The target is large ribosomal subunit protein uL6 from Legionella pneumophila: MSRVAKAPVIHSANVEVTFVDGVITVKGPKGILTQKINKLVNIQHSKESNKLEFSPASNDPMGWAQAGTARALVRNMVQGVTEGYTVTLELVGVGYRAQSKDKSISLSLGYSHSIEYDLPKGVTVETPNNTTILLKGVDKQVLGQIASEIRAFRPPEPYKGKGVKYAGEQIVRKEAKKK

The starting design is a 73-residue minibinder: SYRRVMKLAQKLRRMAMEDPEDNEREFHRKMRELRRMMREGKLPEDMVFVARRFMRFIERRFRRNLRRALALQ

This is the structural model for those sequences.
């Protein structure tokens, strides 16, 4: 079976898609996203069936690989503007706390001062408890960037695992060295 | 002080995210100012670590977002 980036991306009727001059725009109930698409990729939008099909624009050997990448990006965009995304971070360590505010999050990570982290437009944060951070938004790439930045303020340390981790992240620990 | 350093860092982060192509010259000027404040400000060592993390993320995000913004023009 051909892998046209094998399966079409299907969107709900309340999602509007336009593809002009190599730029795809996806608008849905939760927001709007734009993305430049690789020139090696052709996108066919079947408005009557709400399907997006991805294929090579030429005989370039990289065409199918790029079509697959574009499909994944667009699928993420459709899901983001329809359902939204949530990235969960967890704080491990005595005294480590997070508190959401309207447009920011305050992080107590054992430093001399708390860290105030402002969130960009379109991203919201919730702290269901003091050690759990929920980042929500339509742009999966932006959420991933924000999550990695927050984690990097205190990455999990290799001996006790203290720090900020992604939910479900396995922490590689080092054994203490012999004297 | 730490508050002043972090206030400038947050401003730079907003510039990197919202209008990178319109703010490139001012962004670089403000980044130089931030580096100077860090050298002169006598921050606690642990807060220097935090500020450097912010700076690295701000620069990376600015470059990425500027590239994306220019590609959409």
């Amino acid at each position: 079976m051909s892998r046209v980036a094998k399966a079409p991306v299907i969107h709900s009727a309340n999602v509007e898609v336009t593809f002009v001059d190599g730029v795809i725009t996806v608008k849905g109930p939760k927001g709007i996203l734009t993305q430049k698409i690789n020139k090696l990729v052709n996108i066919q939008h079947s408005k009557e069936s709400n399907k997006l099909e991805f294929s090579p624009a030429s005989n370039d050997p990289m065409g199918w690989a790029q079509a697959g990448t574009a499909r994944a990006l667009v699928r993420n965009m459709v899901q983001g503007v329809t359902e939204g995304y949530t990235v969960t971070l967890e704080l491990v360590g005595v005294g480590y706390r997070a508190q959401s505010k309207d447009k920011s999050i305050s992080l107590s990570l054992g430093y001399s001062h708390s860290i105030e982290y402002d969130l960009p437009k379109g991203v919201t944060v919730e702290t269901p408890n003091n050690t759990t951070i929920l980042l929500k938004g339509v742009d999966k790439q932006v959420l991933g960037q924000i999550a990695s930045e927050i984690r990097a303020f205190r990455p999990p340390e290799p001996y006790k695992g203290k720090g900020v981790k992604y939910a479900g992240e396995q922490i590689v620990r080092k054994e203490a060295k012999k004297k | 002080s730490y508050r002043r350093v972090m206030k400038l860092a947050q401003k730079l982060r907003r510039m990197a995210m919202e209008d990178p192509e319109d703010n490139e010259r001012e962004f670089h000027r403000k980044m130089r100012e931030l580096r100077r404040m860090m050298r002169e400000g006598k921050l606690p060592e642990d807060m220097v670590f935090v500020a450097r993390r912010f700076m690295r993320f701000i620069e990376r995000r600015f470059r990425r977002n500027l590239r994306r913004a220019l590609a959409l023009q």

The site on the target joins a strand, I115 to D118, and its flanking loops to a helix running from Q141 to F153. It offers exposed backbone, a hydrophobic patch around Y111, I115, Y117 and F153, and the acidic side chains D118 and E149. The binder's first helix lies along the strand, while its third covers the patch and continues across the target helix. All structures and binding outcomes here are computed predictions, not experimental measurements.

## Design 1: Y2E, Q10A

In the Y2E and Q10A variant, the predicted interaction is greatly weakened. In the starting design, Y2 rests against target H113 and hydrogen-bonds to the S114 backbone, while Q10 bonds to the target backbone at E116 and D118. The variant cannot be placed reliably, and neither change can be blamed alone.

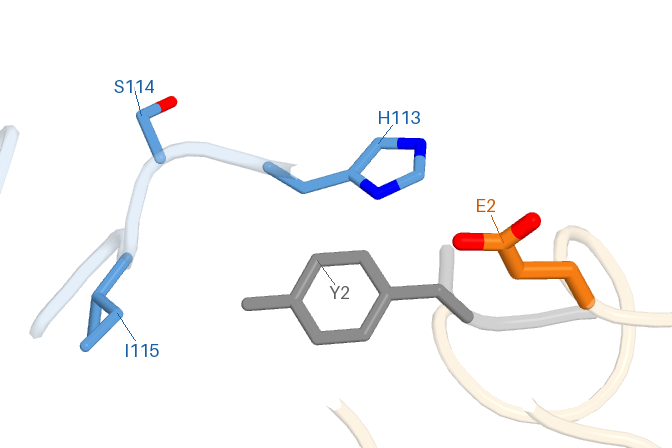
Y2E near target H113, S114 and I115, with the old side chain gray, the new one orange and target residues blue. Throughout, dashed lines are the polar contacts of just the one model drawn; the text follows the consensus of the predictions, so the two can differ.

## Design 2: R14N

The change modeled here is R14N, and it appears to enhance binding. A first-helix salt bridge to target D118 gives way to a glancing contact with P120. Binder M6 now meets target F153, and binder Q10 and R13 gain contacts with target Y117, although binder Y2 loses its hydrogen bond. The benefit may come from the helix settling differently. This becomes the working design.

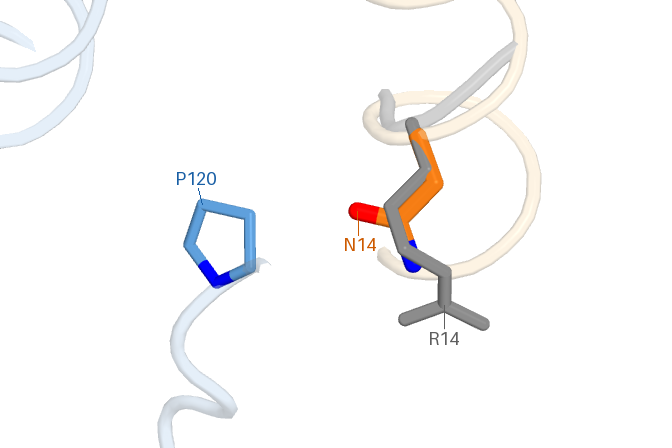
R14N near target P120, with the old binder overlaid on the new pose.

## Design 3: Q10M, D46I, M47T

With Q10M, D46I and M47T in place, the binder is predicted to fall far below the working design, and no dependable pose emerges. Isoleucine cannot reproduce D46's hydrogen bonds to target S112, and threonine has less reach than M47 toward target Y111 and H113. Loosening this loop contact is a plausible cause, though Q10M may contribute.

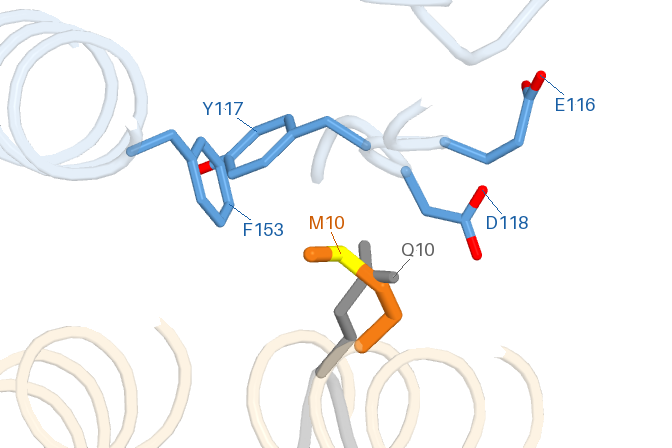
Q10M beside target E116, Y117, D118 and F153.

## Design 4: I58V, N65R

In the I58V and N65R variant, the predicted interaction is preserved. Neither third-helix position holds a stable target contact before or after, which probably explains the indifference. The changes are not kept.

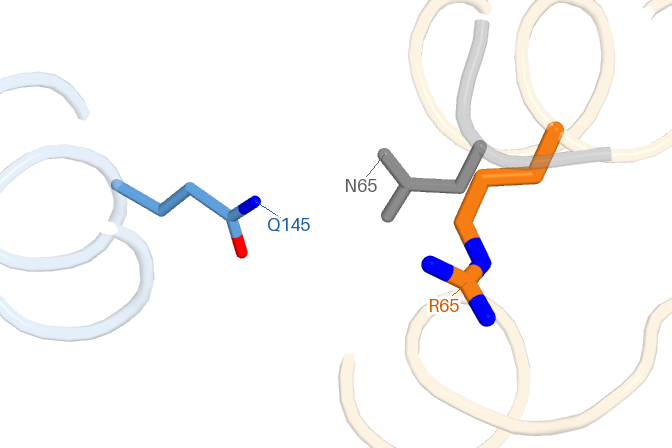
N65R near target Q145.

## Design 5: M17I, F57H, R61F

Modeled together, M17I, F57H and R61F appear to improve binding. I17 keeps methionine's contact with target V142 and exchanges I146 for P120. H57 sits against target S148, E149 and A152, as phenylalanine did. F61 gives up arginine's bonds to target S148 and E149 and lies against Q141 and Q145.

Histidine may suit its partly polar surroundings, and a flat ring can rest on glutamine side chains, but the credit cannot be divided. All three enter the working design.

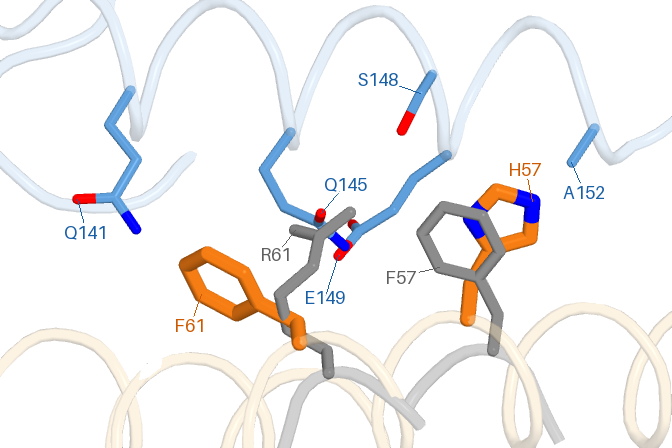
F57H and R61F with target Q141, Q145, S148, E149 and A152.

## Design 6: L72N

With L72N in place, the binder matches the working design in predicted binding. Near the binder's end, asparagine retains leucine's contacts with target K36 and N38 and adds hydrogen bonds to their backbone. These may only repay the cost of displacing water. Leucine stays.

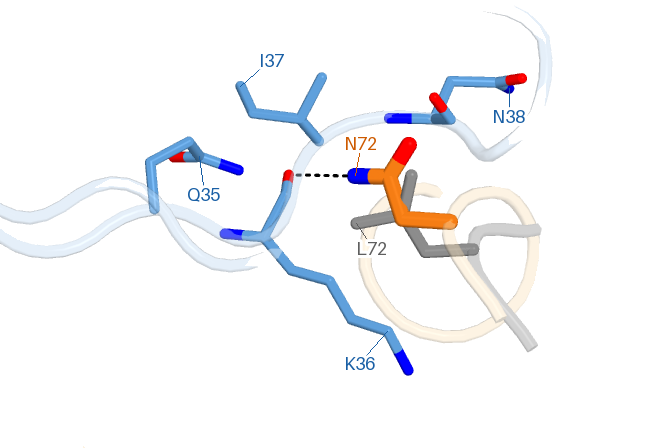
L72N beside target Q35, K36, I37 and N38.

## Design 7: Y2F

In the Y2F variant, the computed interaction is essentially unchanged. Tyrosine by now only grazes target S114 and I115, whereas phenylalanine settles against I115. The hydroxyl seems dispensable, but the working design is not updated.

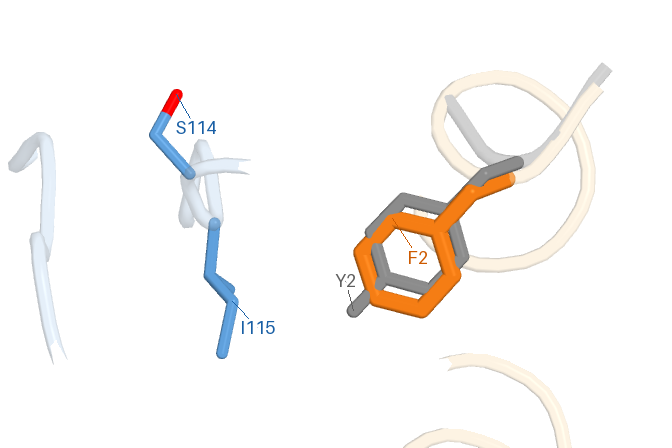
Y2F beside target S114 and I115.

## Design 8: I58H, L72W

Here the model takes I58H and L72W, and they appear to impair binding severely. H58 hydrogen-bonds to target E149, which isoleucine hardly reached. W72 extends beyond target K36 and N38 to I37, T69, A70 and L73. These added contacts do not explain the loss, and both changes are dropped.

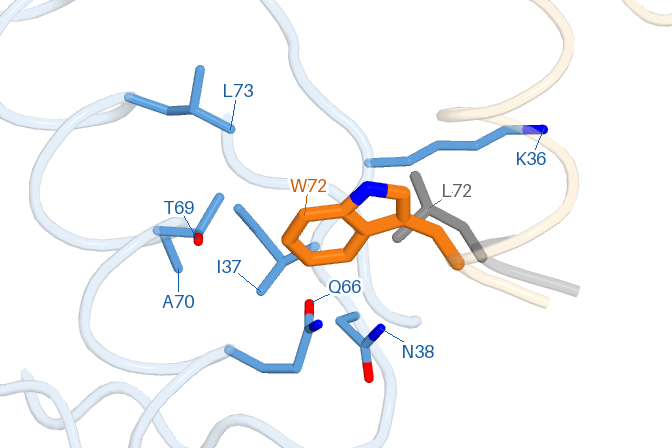
L72W among target K36, I37, N38, T69, A70 and L73.

## Design 9: F61Y, N65T, Q73W

With F61Y, N65T and Q73W, the binder is expected to bind about as well as the working design. Y61 keeps target Q145, T65 loses the hydrogen bond to target Q141, and the terminal W73 only skims the surface. Binder R68 picks up a bond to target Q141, perhaps compensating. None is carried forward.

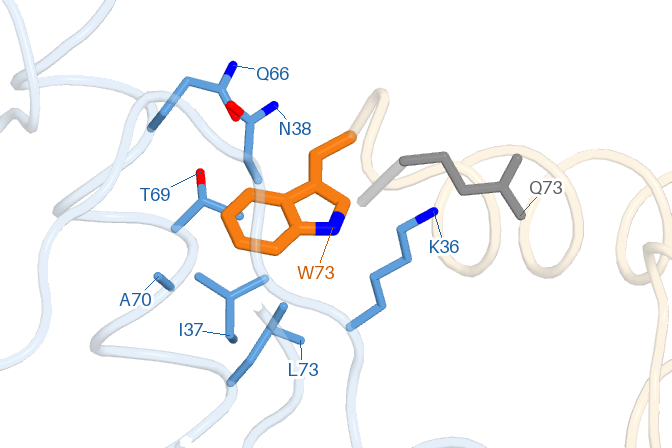
Q73W near target N38, Q66 and T69, with the old binder overlaid on the new pose.

## Design 10: F61M, N65D

In the F61M and N65D variant, the predicted interaction is weakened. Both positions lose target Q141, leaving M61 against target Q145 and D65 scarcely touching it. Losing the ring, or adding negative charge toward the helix bearing target E149, could be responsible. The working design stands.

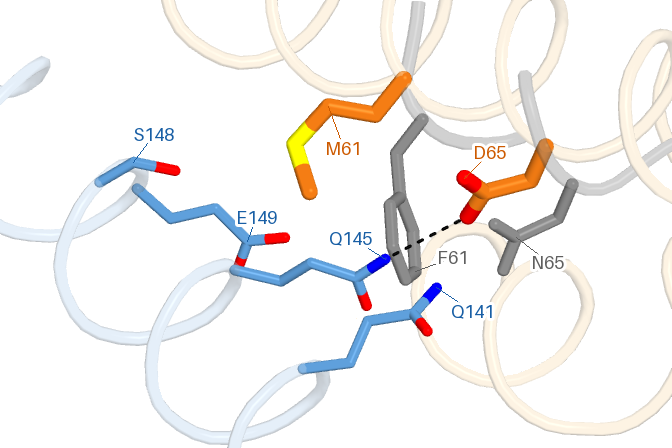
F61M and N65D with target Q141, Q145, S148 and E149.

## Design 11: M47Y, F54W, H57R

When M47Y, F54W and H57R are modeled, binding appears to suffer. Y47 adds hydrogen bonds to the target backbone at H113 and S114, and W54 adds one to target E149, both keeping their earlier packing. R57, however, loses target E149 and approaches target R151. Repulsion may outweigh the new bonds, though it is not tested alone. The set is discarded.

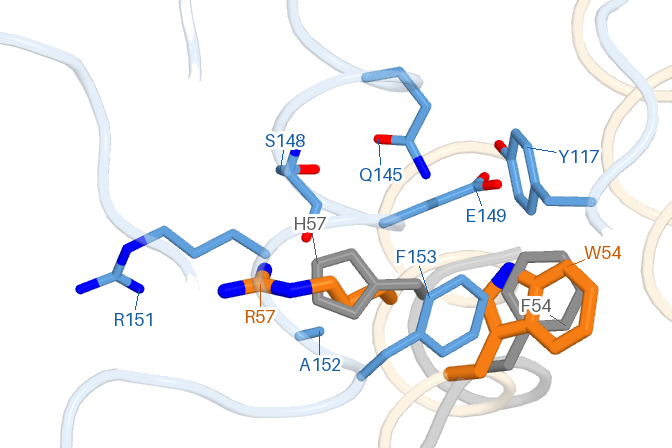
H57R and F54W with target Y117, S148, E149, R151, A152 and F153.

## Design 12: Q10W, R13F, D46V

With Q10W, R13F and D46V, predicted binding falls far short of the working design, and the binder has no reliable placement. Hydrophobic side chains replace polar links from Q10 to the target D118 backbone, from R13 to target Y117 and E149, and from D46 to target S112. Lost anchoring and added bulk are both possible causes.

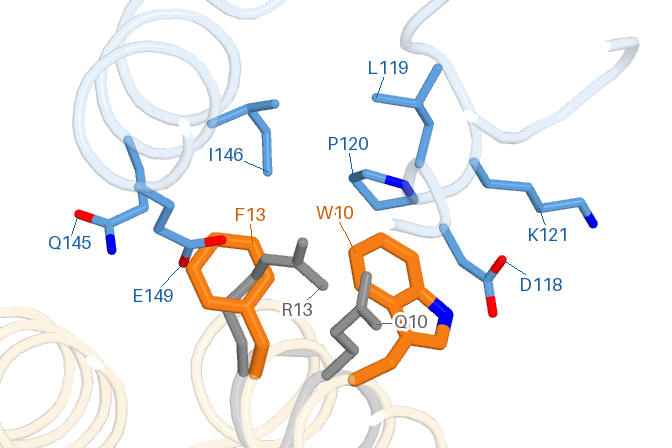
R13F and Q10W near target D118, P120, I146 and E149, with the variant overlaid on the earlier pose.

## Design 13: Q10E, M47F

In the Q10E and M47F variant, the computed interaction is much weaker. E10 keeps the backbone bond to target D118 but brings a negative charge beside that acid. F47 loses methionine's fit against target Y111 and only brushes H113. Either defect could matter, and neither change is kept.

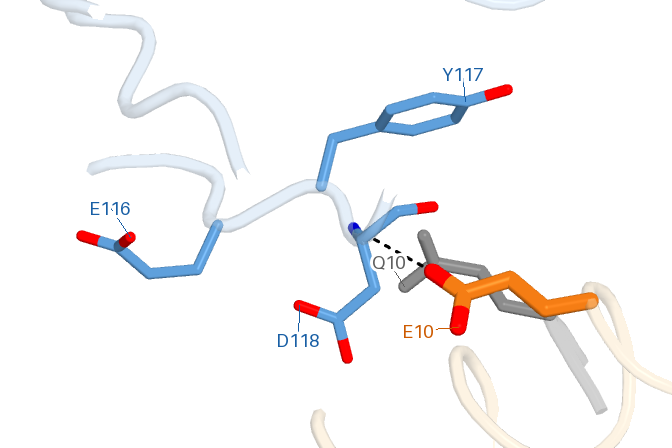
Q10E beside target E116, Y117 and D118.

## Design 14: Y2F, Q10S

The pair modeled here is Y2F and Q10S, and it appears to strengthen binding. F2 rests on target I115. S10 gives up glutamine's packing and its bond to the target D118 backbone, which binder R13 now engages. Because Y2F alone was neutral, serine probably drives the gain, alone or with F2, perhaps by leaving room for R13. Both join the working design.

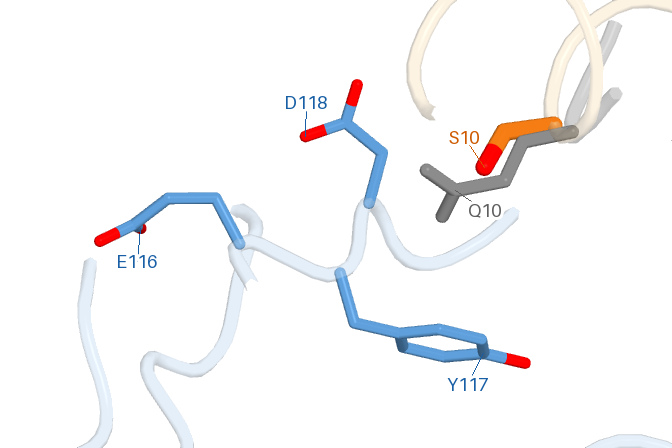
Q10S beside target E116, Y117 and D118.

## Design 15: V50W

With V50W in place, the binder is predicted to underperform the working design by a wide margin. Valine nests among target Y111, I115 and F153, while tryptophan retains only F153. Binder P44 and M47 also lose target H113, and binder D46 loses a bond to target S112. The large ring probably pries the binder away from this loop, so valine stays.

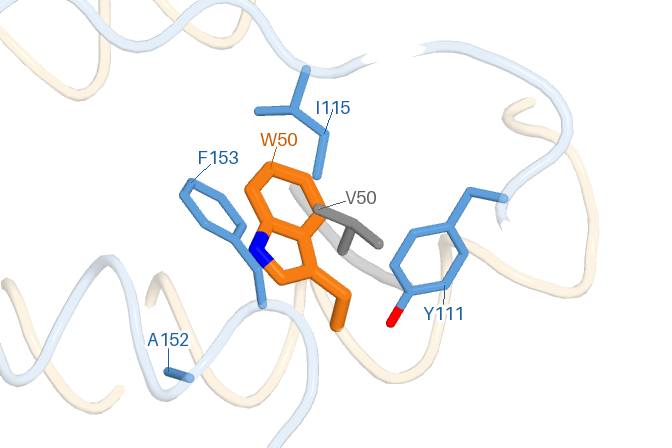
V50W among target Y111, I115, A152 and F153.

## Design 16: L72N

When L72N is made in the updated working design, the predicted interaction is preserved. Asparagine again bonds to the target backbone at K36 and N38, and now also touches I37. Extra contacts at this edge seem to bring little, and the change is left out.

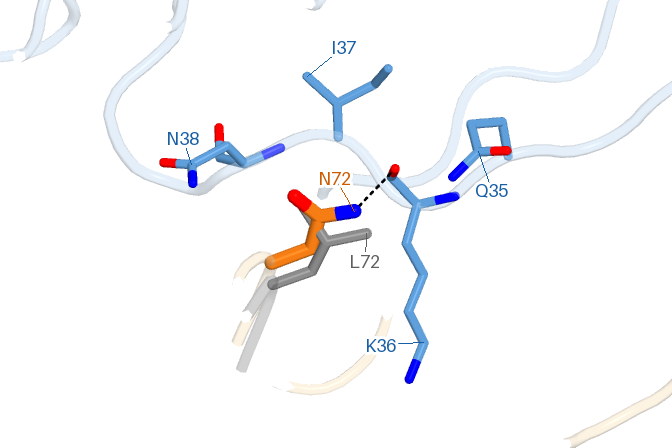
L72N with target Q35, K36, I37 and N38.

## Design 17: N65R

Modeled alone, N65R appears to leave binding unaffected. N65 has no lasting contact in the working design, and arginine reaches target Q141 with a hydrogen bond. Restraining a long, flexible side chain may cancel that benefit. Asparagine is retained.

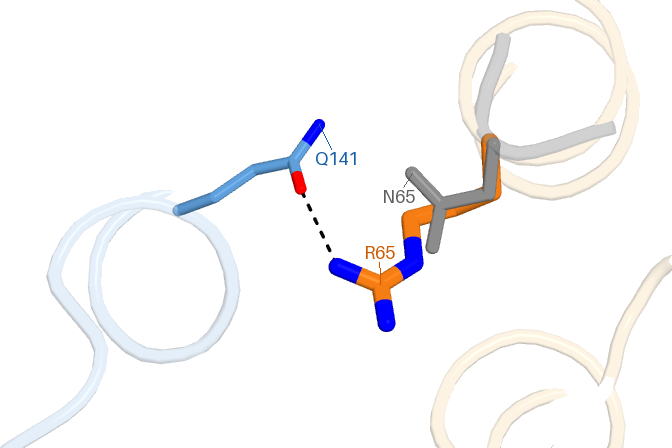
N65R beside target Q141.

## The final design

The best overall is design 14, which carries Y2F, Q10S, R14N, M17I, F57H and R61F: SFRRVMKLASKLRNMAIEDPEDNEREFHRKMRELRRMMREGKLPEDMVFVARRFMRHIERFFRRNLRRALALQ

It is predicted to bind far better than the starting design, and its interface is modeled with confidence.

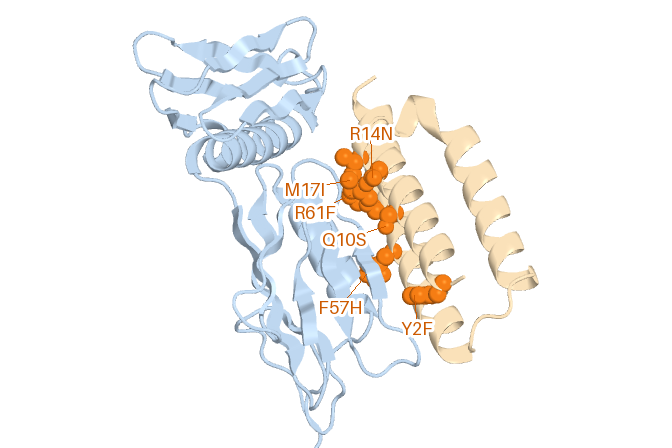
The final complex, with the target pale blue, the binder pale orange and side chains that differ from the start shown as orange spheres.

## What the target wants

The predictions favor a closely fitted hydrophobic center, with binder M47, a compact V50 and F54 covering target Y111, I115, Y117 and F153. Polar anchors flank it: D46 bonds to target S112, and R13 to target Y117, E149 and the D118 backbone. Both anchors are worth keeping, although they were replaced only alongside other changes.

Along the binder's first helix, the favored combination has a ring at 2, a small serine at 10, asparagine rather than arginine at 14, and isoleucine at 17. Facing the target helix, it has histidine at 57 and an aromatic residue at 61. Added hydrogen bonds from binder positions 65 and 72 bring no predicted gain.

The clearest thing to avoid is bulk at binder position 50. Less certainly, the predictions also argue against an acid at 10 beside target D118 and a positive charge at 57 beside target R151.